# Nanobody variants against an ABM domain-containing protein

The target is an ABM domain-containing protein.

Target sequence: MMAQTPEPPYYAVIFTSLRTDGDQGYAEAAERMVELAREQPGFLGVESARGEDGLGITVSYWASEAAILAWKHHPEHSAIRERGRSTWYAACNTRVCKVERAYEFKQ

Starting nanobody sequence: QLQLVESGGGLVQAGGSMRLSCAASGSSSSIWSGWHRQAPGKQRELVAAINDKNTPYDDSVKGRFTISRDNTKNTVYLQMNSLKVEDTAVYYCARAVLEDGVLRYYWGQGTQVTVSS

The predicted pose of the binder on its target:
């Protein structure tokens, strides 16, 4: 599902990961993190996709860097991020970007 | 439809204080509220946001500005203390609302804050 973001500027956090084998509670935790993120001040939306090879990309959108930082330090999110590094991900990275322009098309 | 109206702006001397208010009309489930500002020649920026659990602030206003809300009046406030000339901007309140499963972002029309030295 595509996020509905306001006019720029805003921020995008790009989380790219490669999953390990097995679910090990990942599906439930991922759903919980989306639910929590939706309630955070400054949250503007999220988009996610994962390929059959286990490569996944999640982009979350935020109104400020302060909002990103507050979400990063949220206790439940922090615990889930640590669990991901130990259990769910063979590799991952995070990129923080400023969105200065955005264009859309809709039929 | 949700409408947001800011008030409380105006002229103030550096070092002074000012309180902005943002009253909302219309029925909606608010997820979070915030204050943005846009200074002359600069991009709009979120300076404070609030929900039930936390209140992130931009570093440039931390310790000087306080966001708060009164849910009985459906109003969000920005208390601005120790004002500096660089705080001069149009201030906009905003709300994120979940409507039919879609996150929508509503804006007020803005109120001018001018800080003179």
């Amino acid at each position: 599902m595509m996020a509905q973001t306001p006019e720029p500027p805003y921020y995008a956090v790009i989380f790219t990961s490669l999953r390990t084998d097995g679910d090990q509670g990942y599906a439930e935790a991922a759903e919980r993190m989306v639910e929590l993120a939706r309630e955070q001040p400054g949250f503007l939306g999220v988009e996610s996709a994962r390929g059959e090879d286990g490569l996944g990309i999640t982009v979350s959108y935020w109104a400020s860097e302060a909002a990103i930082l507050a979400w990063k330090h949220h206790p439940e999110h922090s615990a889930i991020r640590e669990r991901g590094r130990s259990t769910w991900y063979a590799a991952c990275n995070t990129r923080v970007c400023k969105v200065e322009r955005a264009y859309e098309f809709k039929q | 439809q949700l409408q947001l109206v800011e008030s409380g702006g105006g002229l103030v001397q550096a070092g002074g204080s000012m309180r902005l208010s943002c009253a909302a009309s219309g029925s909606s489930s608010s997820i979070w509220s915030g204050w943005h500002r846009q200074a002359p020649g600069k991009q709009r920026e979120l300076v404070a946001a609030i929900n039930d659990k936390n209140t992130p602030y931009d570093d440039s206003v931390k310790g000087r500005f306080t966001i708060s809300r009164d849910n009985t009046k459906n109003t969000v406030y920005l208390q601005m203390n120790s004002l500096k000339v660089e705080d001069t901007a149009v201030y906009y309140c905003a709300r994120a609302v979940l409507e039919d499963g879609v996150l929508r972002y509503y804006w007020g029309q803005g109120t001018q804050v001018t800080v003179s030295s």

All structures here are computer models, and every effect on binding is predicted from them rather than measured.

## 1. W32Y + P56I

Q: How does W32Y + P56I compare with the starting nanobody, the first parent sequence?

A: Predicted affinity is far lower. In the parent sequence, CDR1's Trp32 lies against the target loop from Gln40 to Phe43 and hydrogen-bonds to Phe43's backbone, while CDR2's Pro56 meets target Pro41 and Ala66. The variant cannot be placed reliably, and either mutation could be responsible.

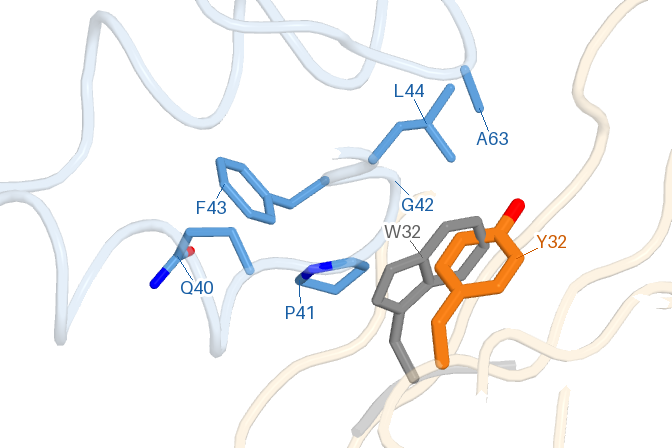
W32Y beside target Gln40 to Leu44, with the old side chain gray, the new one orange and target residues blue. Only one of the repeated predictions is pictured each time, with dashes for its possible hydrogen bonds; only those that persist from model to model count as bonds in the text.

## 2. W32L + N51W

Q: What does W32L + N51W do?

A: It sharply lowers predicted affinity, leaving no dependable model. CDR2's Asn51 normally touches target Pro41 and hydrogen-bonds to the backbone of Glu39. Tryptophan may crowd that spot, while leucine at binder position 32 lacks Trp32's broad ring and side-chain hydrogen-bond donor.

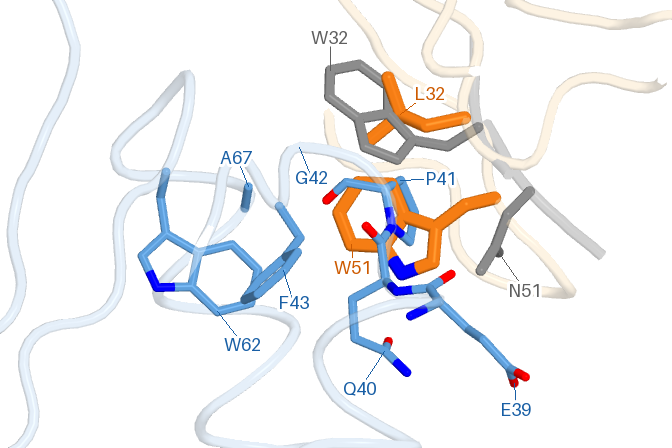
W32L + N51W overlaid on the parent pose, near target Glu39 to Phe43.

## 3. W32L + Y105F

Q: How does W32L + Y105F fare?

A: Its predicted affinity is much lower, and its placement is uncertain. Besides replacing Trp32, it removes the hydroxyl from CDR3's Tyr105, which rests against target Pro6 and Leu44. The pairing does not separate these effects.

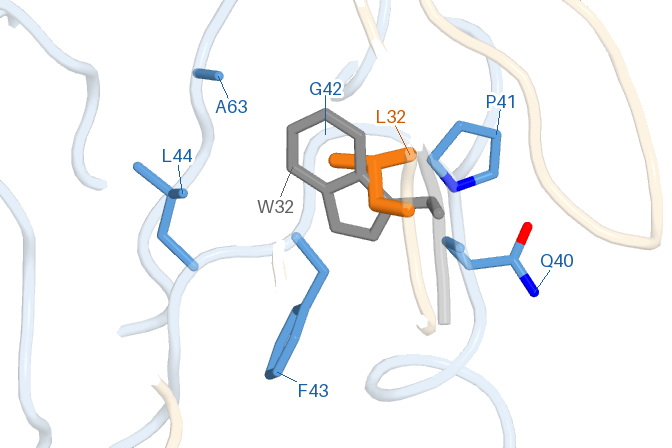
W32L overlaid on the parent pose, beside target Gln40 to Leu44.

## 4. I31L + L98Q

Q: What follows from I31L + L98Q?

A: Predicted affinity is higher, and this variant becomes the parent sequence. In CDR1, Leu31 touches target Glu39 as isoleucine did. In CDR3, Leu98 had no consistent contact, whereas Gln98 grazes target Arg38, a charged neighbor that may suit a polar amide.

Elsewhere, binder Trp32 gains a hydrogen bond to target Gln40's backbone, binder Asn54 loses its bond to Gln40, and binder Val102 leaves target Gln4. Neither mutation can be credited alone.

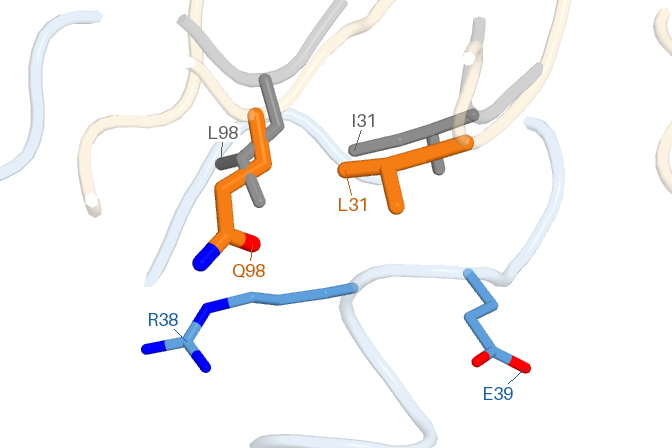
I31L + L98Q beside target Arg38 and Glu39.

## 5. P56Y

Q: What is the effect of P56Y on this parent sequence?

A: Predicted affinity is far lower. Binder Pro56 sits against target Pro41, and the tyrosine variant has no trustworthy pose. Proline's compact shape or its restraint of the backbone may be what this site needs.

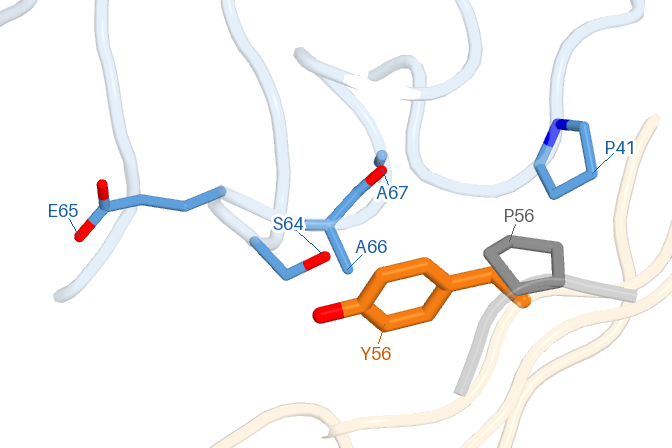
P56Y overlaid on the parent pose, near target Pro41 and Ser64 to Ala67.

## 6. A49G + L103H

Q: How does the nanobody respond to A49G + L103H?

A: The pair gives much lower predicted affinity and no reliable complex. Glycine removes the methyl group with which CDR2's Ala49 meets target Pro41. Histidine brings polarity to CDR3 where Leu103 contacts the target's hydrophobic Phe43 and Leu44. Either change could weaken nonpolar packing.

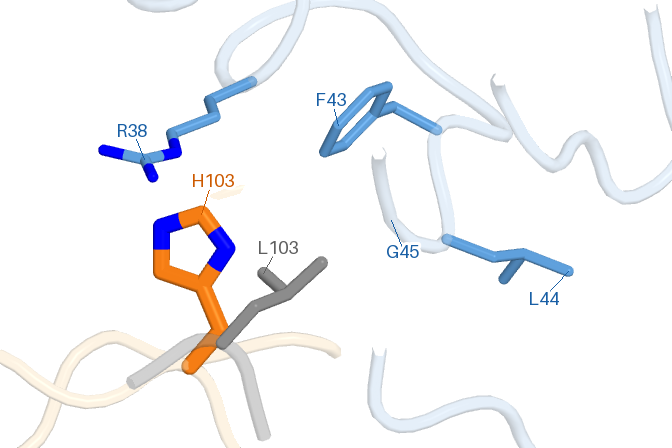
L103H beside target Arg38, Phe43 and Leu44.

## 7. L103F

Q: What happens with L103F?

A: Predicted affinity is far higher, so L103F joins I31L + L98Q in the parent sequence. Binder Phe103 keeps leucine's contacts with target Phe43 and Leu44 and also reaches Arg38. The larger, flat ring plausibly covers this hydrophobic patch more fully while offering arginine a surface to lie against.

Binder Trp107 also takes over from Tyr105 at target Pro6, and binder Leu46 loses contact with target Ser64.

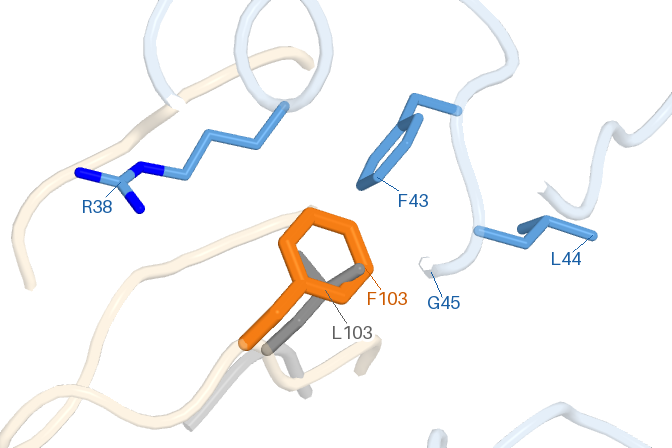
L103F beside target Arg38, Phe43 and Leu44.

## 8. L31F + Y105N

Q: Where does L31F + Y105N rank?

A: It ranks far lower in predicted affinity, with no clear binding arrangement. In the parent sequence, Leu31 now contacts target Arg38 and Glu39, and Tyr105 contacts target Leu44. Phenylalanine may fit poorly against the helix, and small, polar asparagine offers Leu44 little nonpolar surface.

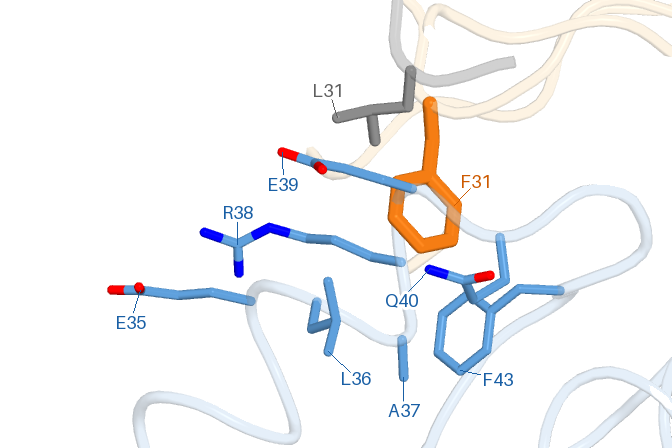
L31F overlaid on the parent pose, near target Glu35 to Gln40.

## 9. W32Y

Q: What does W32Y do alone?

A: Predicted affinity is much lower. Binder Trp32 covers target Gln40 to Phe43 and hydrogen-bonds to the backbones of Gln40 and Phe43, whereas the tyrosine variant cannot be positioned with confidence. An aromatic ring seems insufficient without the indole's size and bonding geometry.

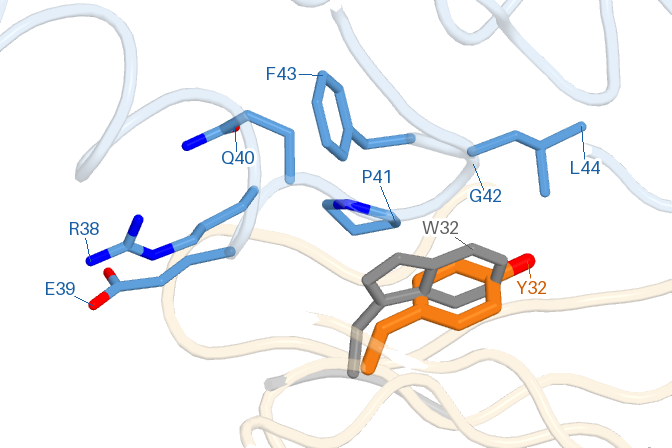
W32Y overlaid on the parent pose, along target Arg38 to Leu44.

## 10. W32I + A49I

Q: What comes of W32I + A49I?

A: The result is far lower predicted affinity and an uncertain pose. Binder Trp32 and Ala49 both touch target Pro41. Isoleucine may supply too little surface at the first position and too much bulk at the second, though the effects cannot be separated.

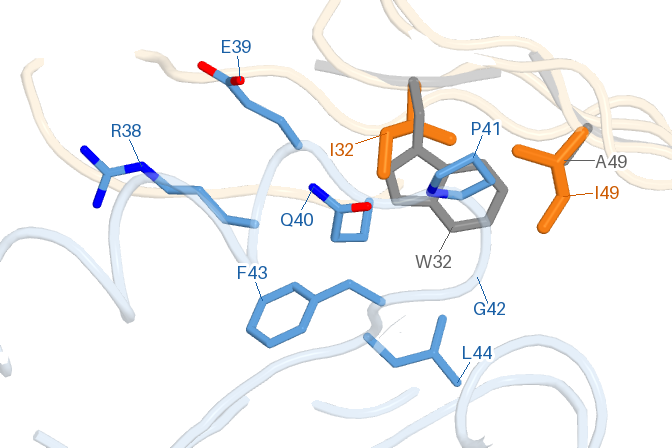
W32I + A49I overlaid on the parent pose, along target Arg38 to Leu44.

## 11. Q98E + Y105Q

Q: How does Q98E + Y105Q compare?

A: Its predicted affinity is much lower. Binder Gln98 lies against target Arg38, so glutamate could in principle form a salt bridge, but no dependable structure supports one. Replacing binder Tyr105's ring beside target Leu44 with a polar amide may be costly, and Q98E's own effect remains unknown.

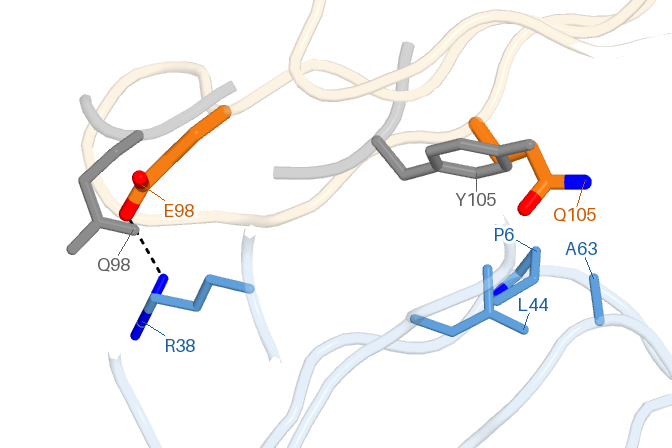
Q98E + Y105Q with target Pro6, Arg38 and Leu44.

## 12. L31Q + N51P

Q: What is the outcome of L31Q + N51P?

A: Predicted affinity ends up far lower, and the new contacts are unresolved. Glutamine replaces binder Leu31's nonpolar surface at target Arg38 and Glu39. Proline cannot donate binder Asn51's hydrogen bond to the target backbone and might also distort CDR2.

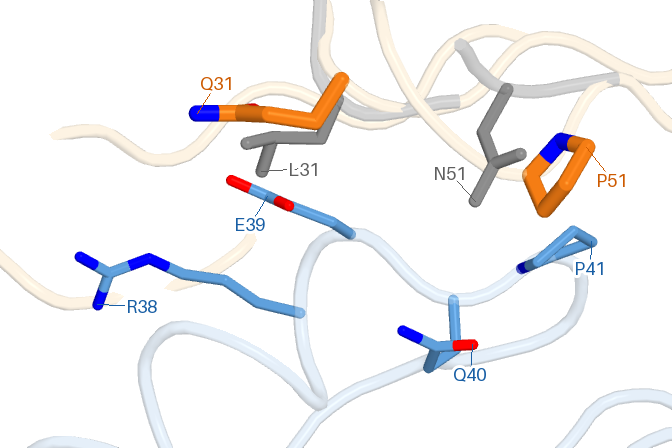
L31Q + N51P overlaid on the parent pose, near target Arg38 to Pro41.

## 13. N54M

Q: What does N54M do in CDR2?

A: It makes predicted affinity much lower. Binder Asn54 only brushes target Pro41, and Met54 only brushes target Glu39. Such faint contacts do not explain the loss.

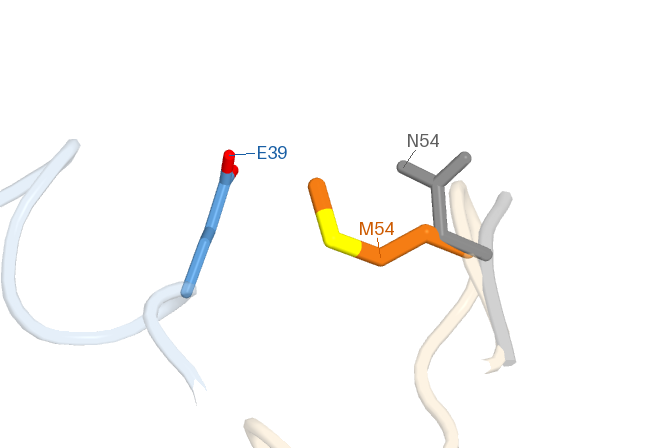
N54M near target Glu39, with the parent nanobody overlaid on the variant's pose.

## 14. Y105L

Q: How does Y105L fare?

A: Predicted affinity is lower. Binder Leu105 contacts target Pro6 instead of Leu44, which tyrosine reached. Leucine is hydrophobic, but its shorter, branched shape may be an imperfect substitute for the ring.

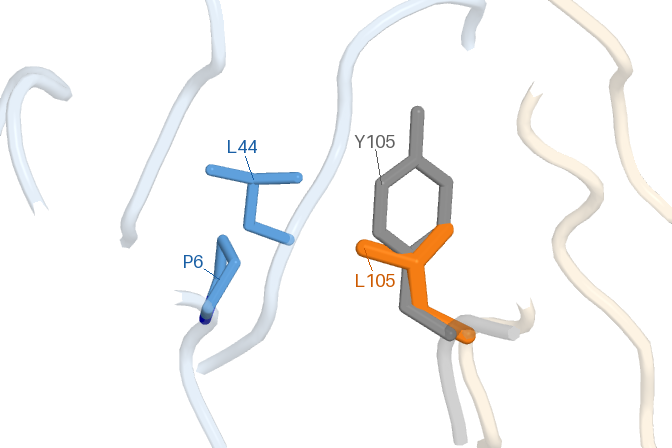
Y105L with target Pro6 and Leu44.

## 15. W32Y + P56L

Q: What happens with W32Y + P56L?

A: This variant has far lower predicted affinity and no reliable placement. Both mutations replace binder residues that meet target Pro41. W32Y alone already causes a large predicted loss, so little can be inferred about Leu56.

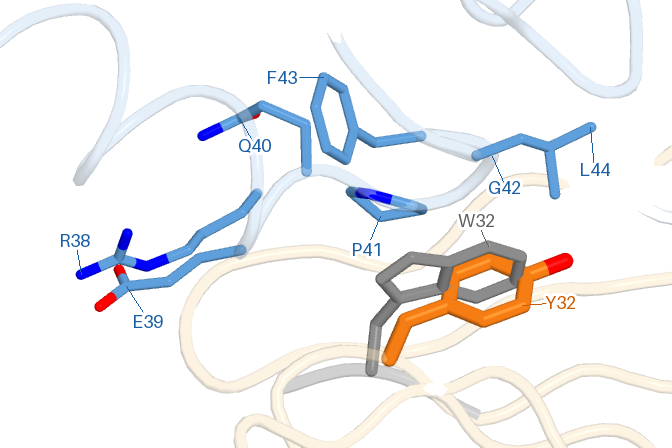
W32Y overlaid on the parent pose, beside target Arg38 to Leu44.

## 16. Y105H

Q: What is the effect of Y105H?

A: Predicted affinity is much lower. Binder His105 keeps tyrosine's contact with target Leu44, adds Thr5 and Pro6, and hydrogen-bonds to Gln4's backbone. These additions do not account for the result, although burying a more polar ring might cost more than they return.

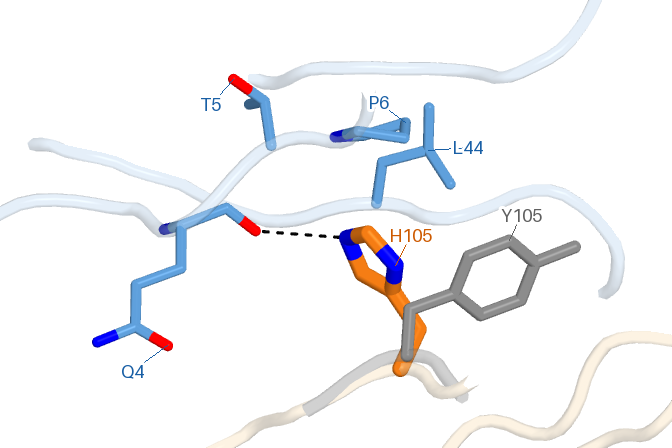
Y105H with target Gln4, Thr5, Pro6 and Leu44.

## 17. L31F

Q: What does L31F do alone?

A: It leaves predicted affinity far lower. Binder Phe31 touches target Arg38 and Glu39 just as leucine does, and binder Tyr105 regains target Pro6. The contacts offer no explanation, though the ring may be too bulky here.

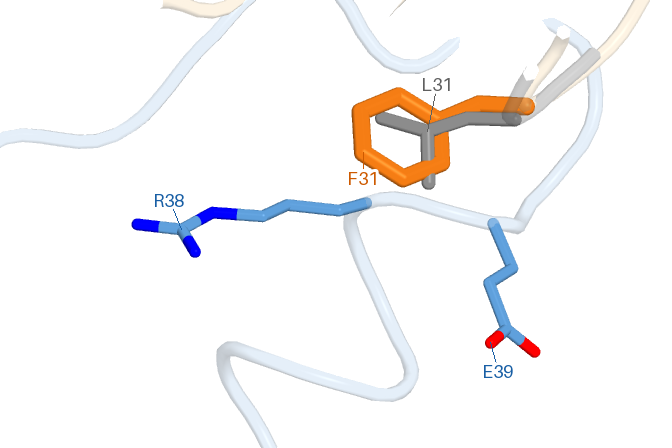
L31F beside target Arg38 and Glu39.

## 18. Y105F

Q: How does Y105F alone compare?

A: Predicted affinity is lower, although binder Phe105 retains target Leu44 and adds Pro6. Tyrosine's hydroxyl appears to help in a way the contacts do not reveal.

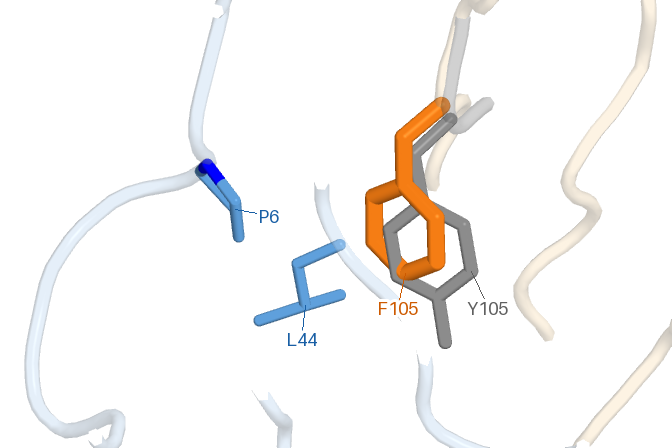
Y105F with target Pro6 and Leu44.

## What the predictions favor

The best variant carries I31L + L98Q + L103F and has far higher predicted affinity than the starting nanobody, with a confidently modelled interface.

Final sequence: QLQLVESGGGLVQAGGSMRLSCAASGSSSSLWSGWHRQAPGKQRELVAAINDKNTPYDDSVKGRFTISRDNTKNTVYLQMNSLKVEDTAVYYCARAVQEDGVFRYYWGQGTQVTVSS

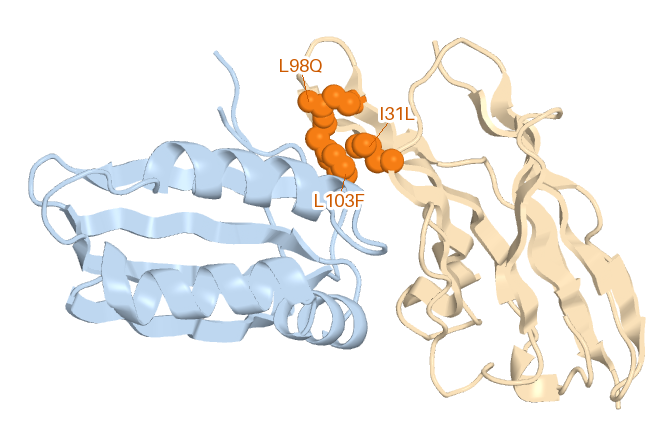
The whole final complex, with the target pale blue, the binder pale orange and the side chains changed by I31L + L98Q + L103F as orange spheres.

The predictions favor a binder that surrounds target Arg38 to Leu44. Binder Trp32 supplies a broad ring and hydrogen bonds to the target backbone, while compact Ala49, Asn51 and Pro56 gather around target Pro41. A hydrophobic aromatic ring at binder position 103 covers target Arg38, Phe43 and Leu44. Binder Leu31 and polar Gln98, favored as a pair, meet the target helix, and tyrosine is the best residue tried at 105. Framework residues Gln43, Arg44, Leu46 and Trp107 extend the interface but are untested.

The predictions argue against replacing binder Trp32, placing large rings at 31 or 56, introducing methionine at 54, or using smaller polar residues at 105. Extra contacts alone do not ensure higher predicted affinity.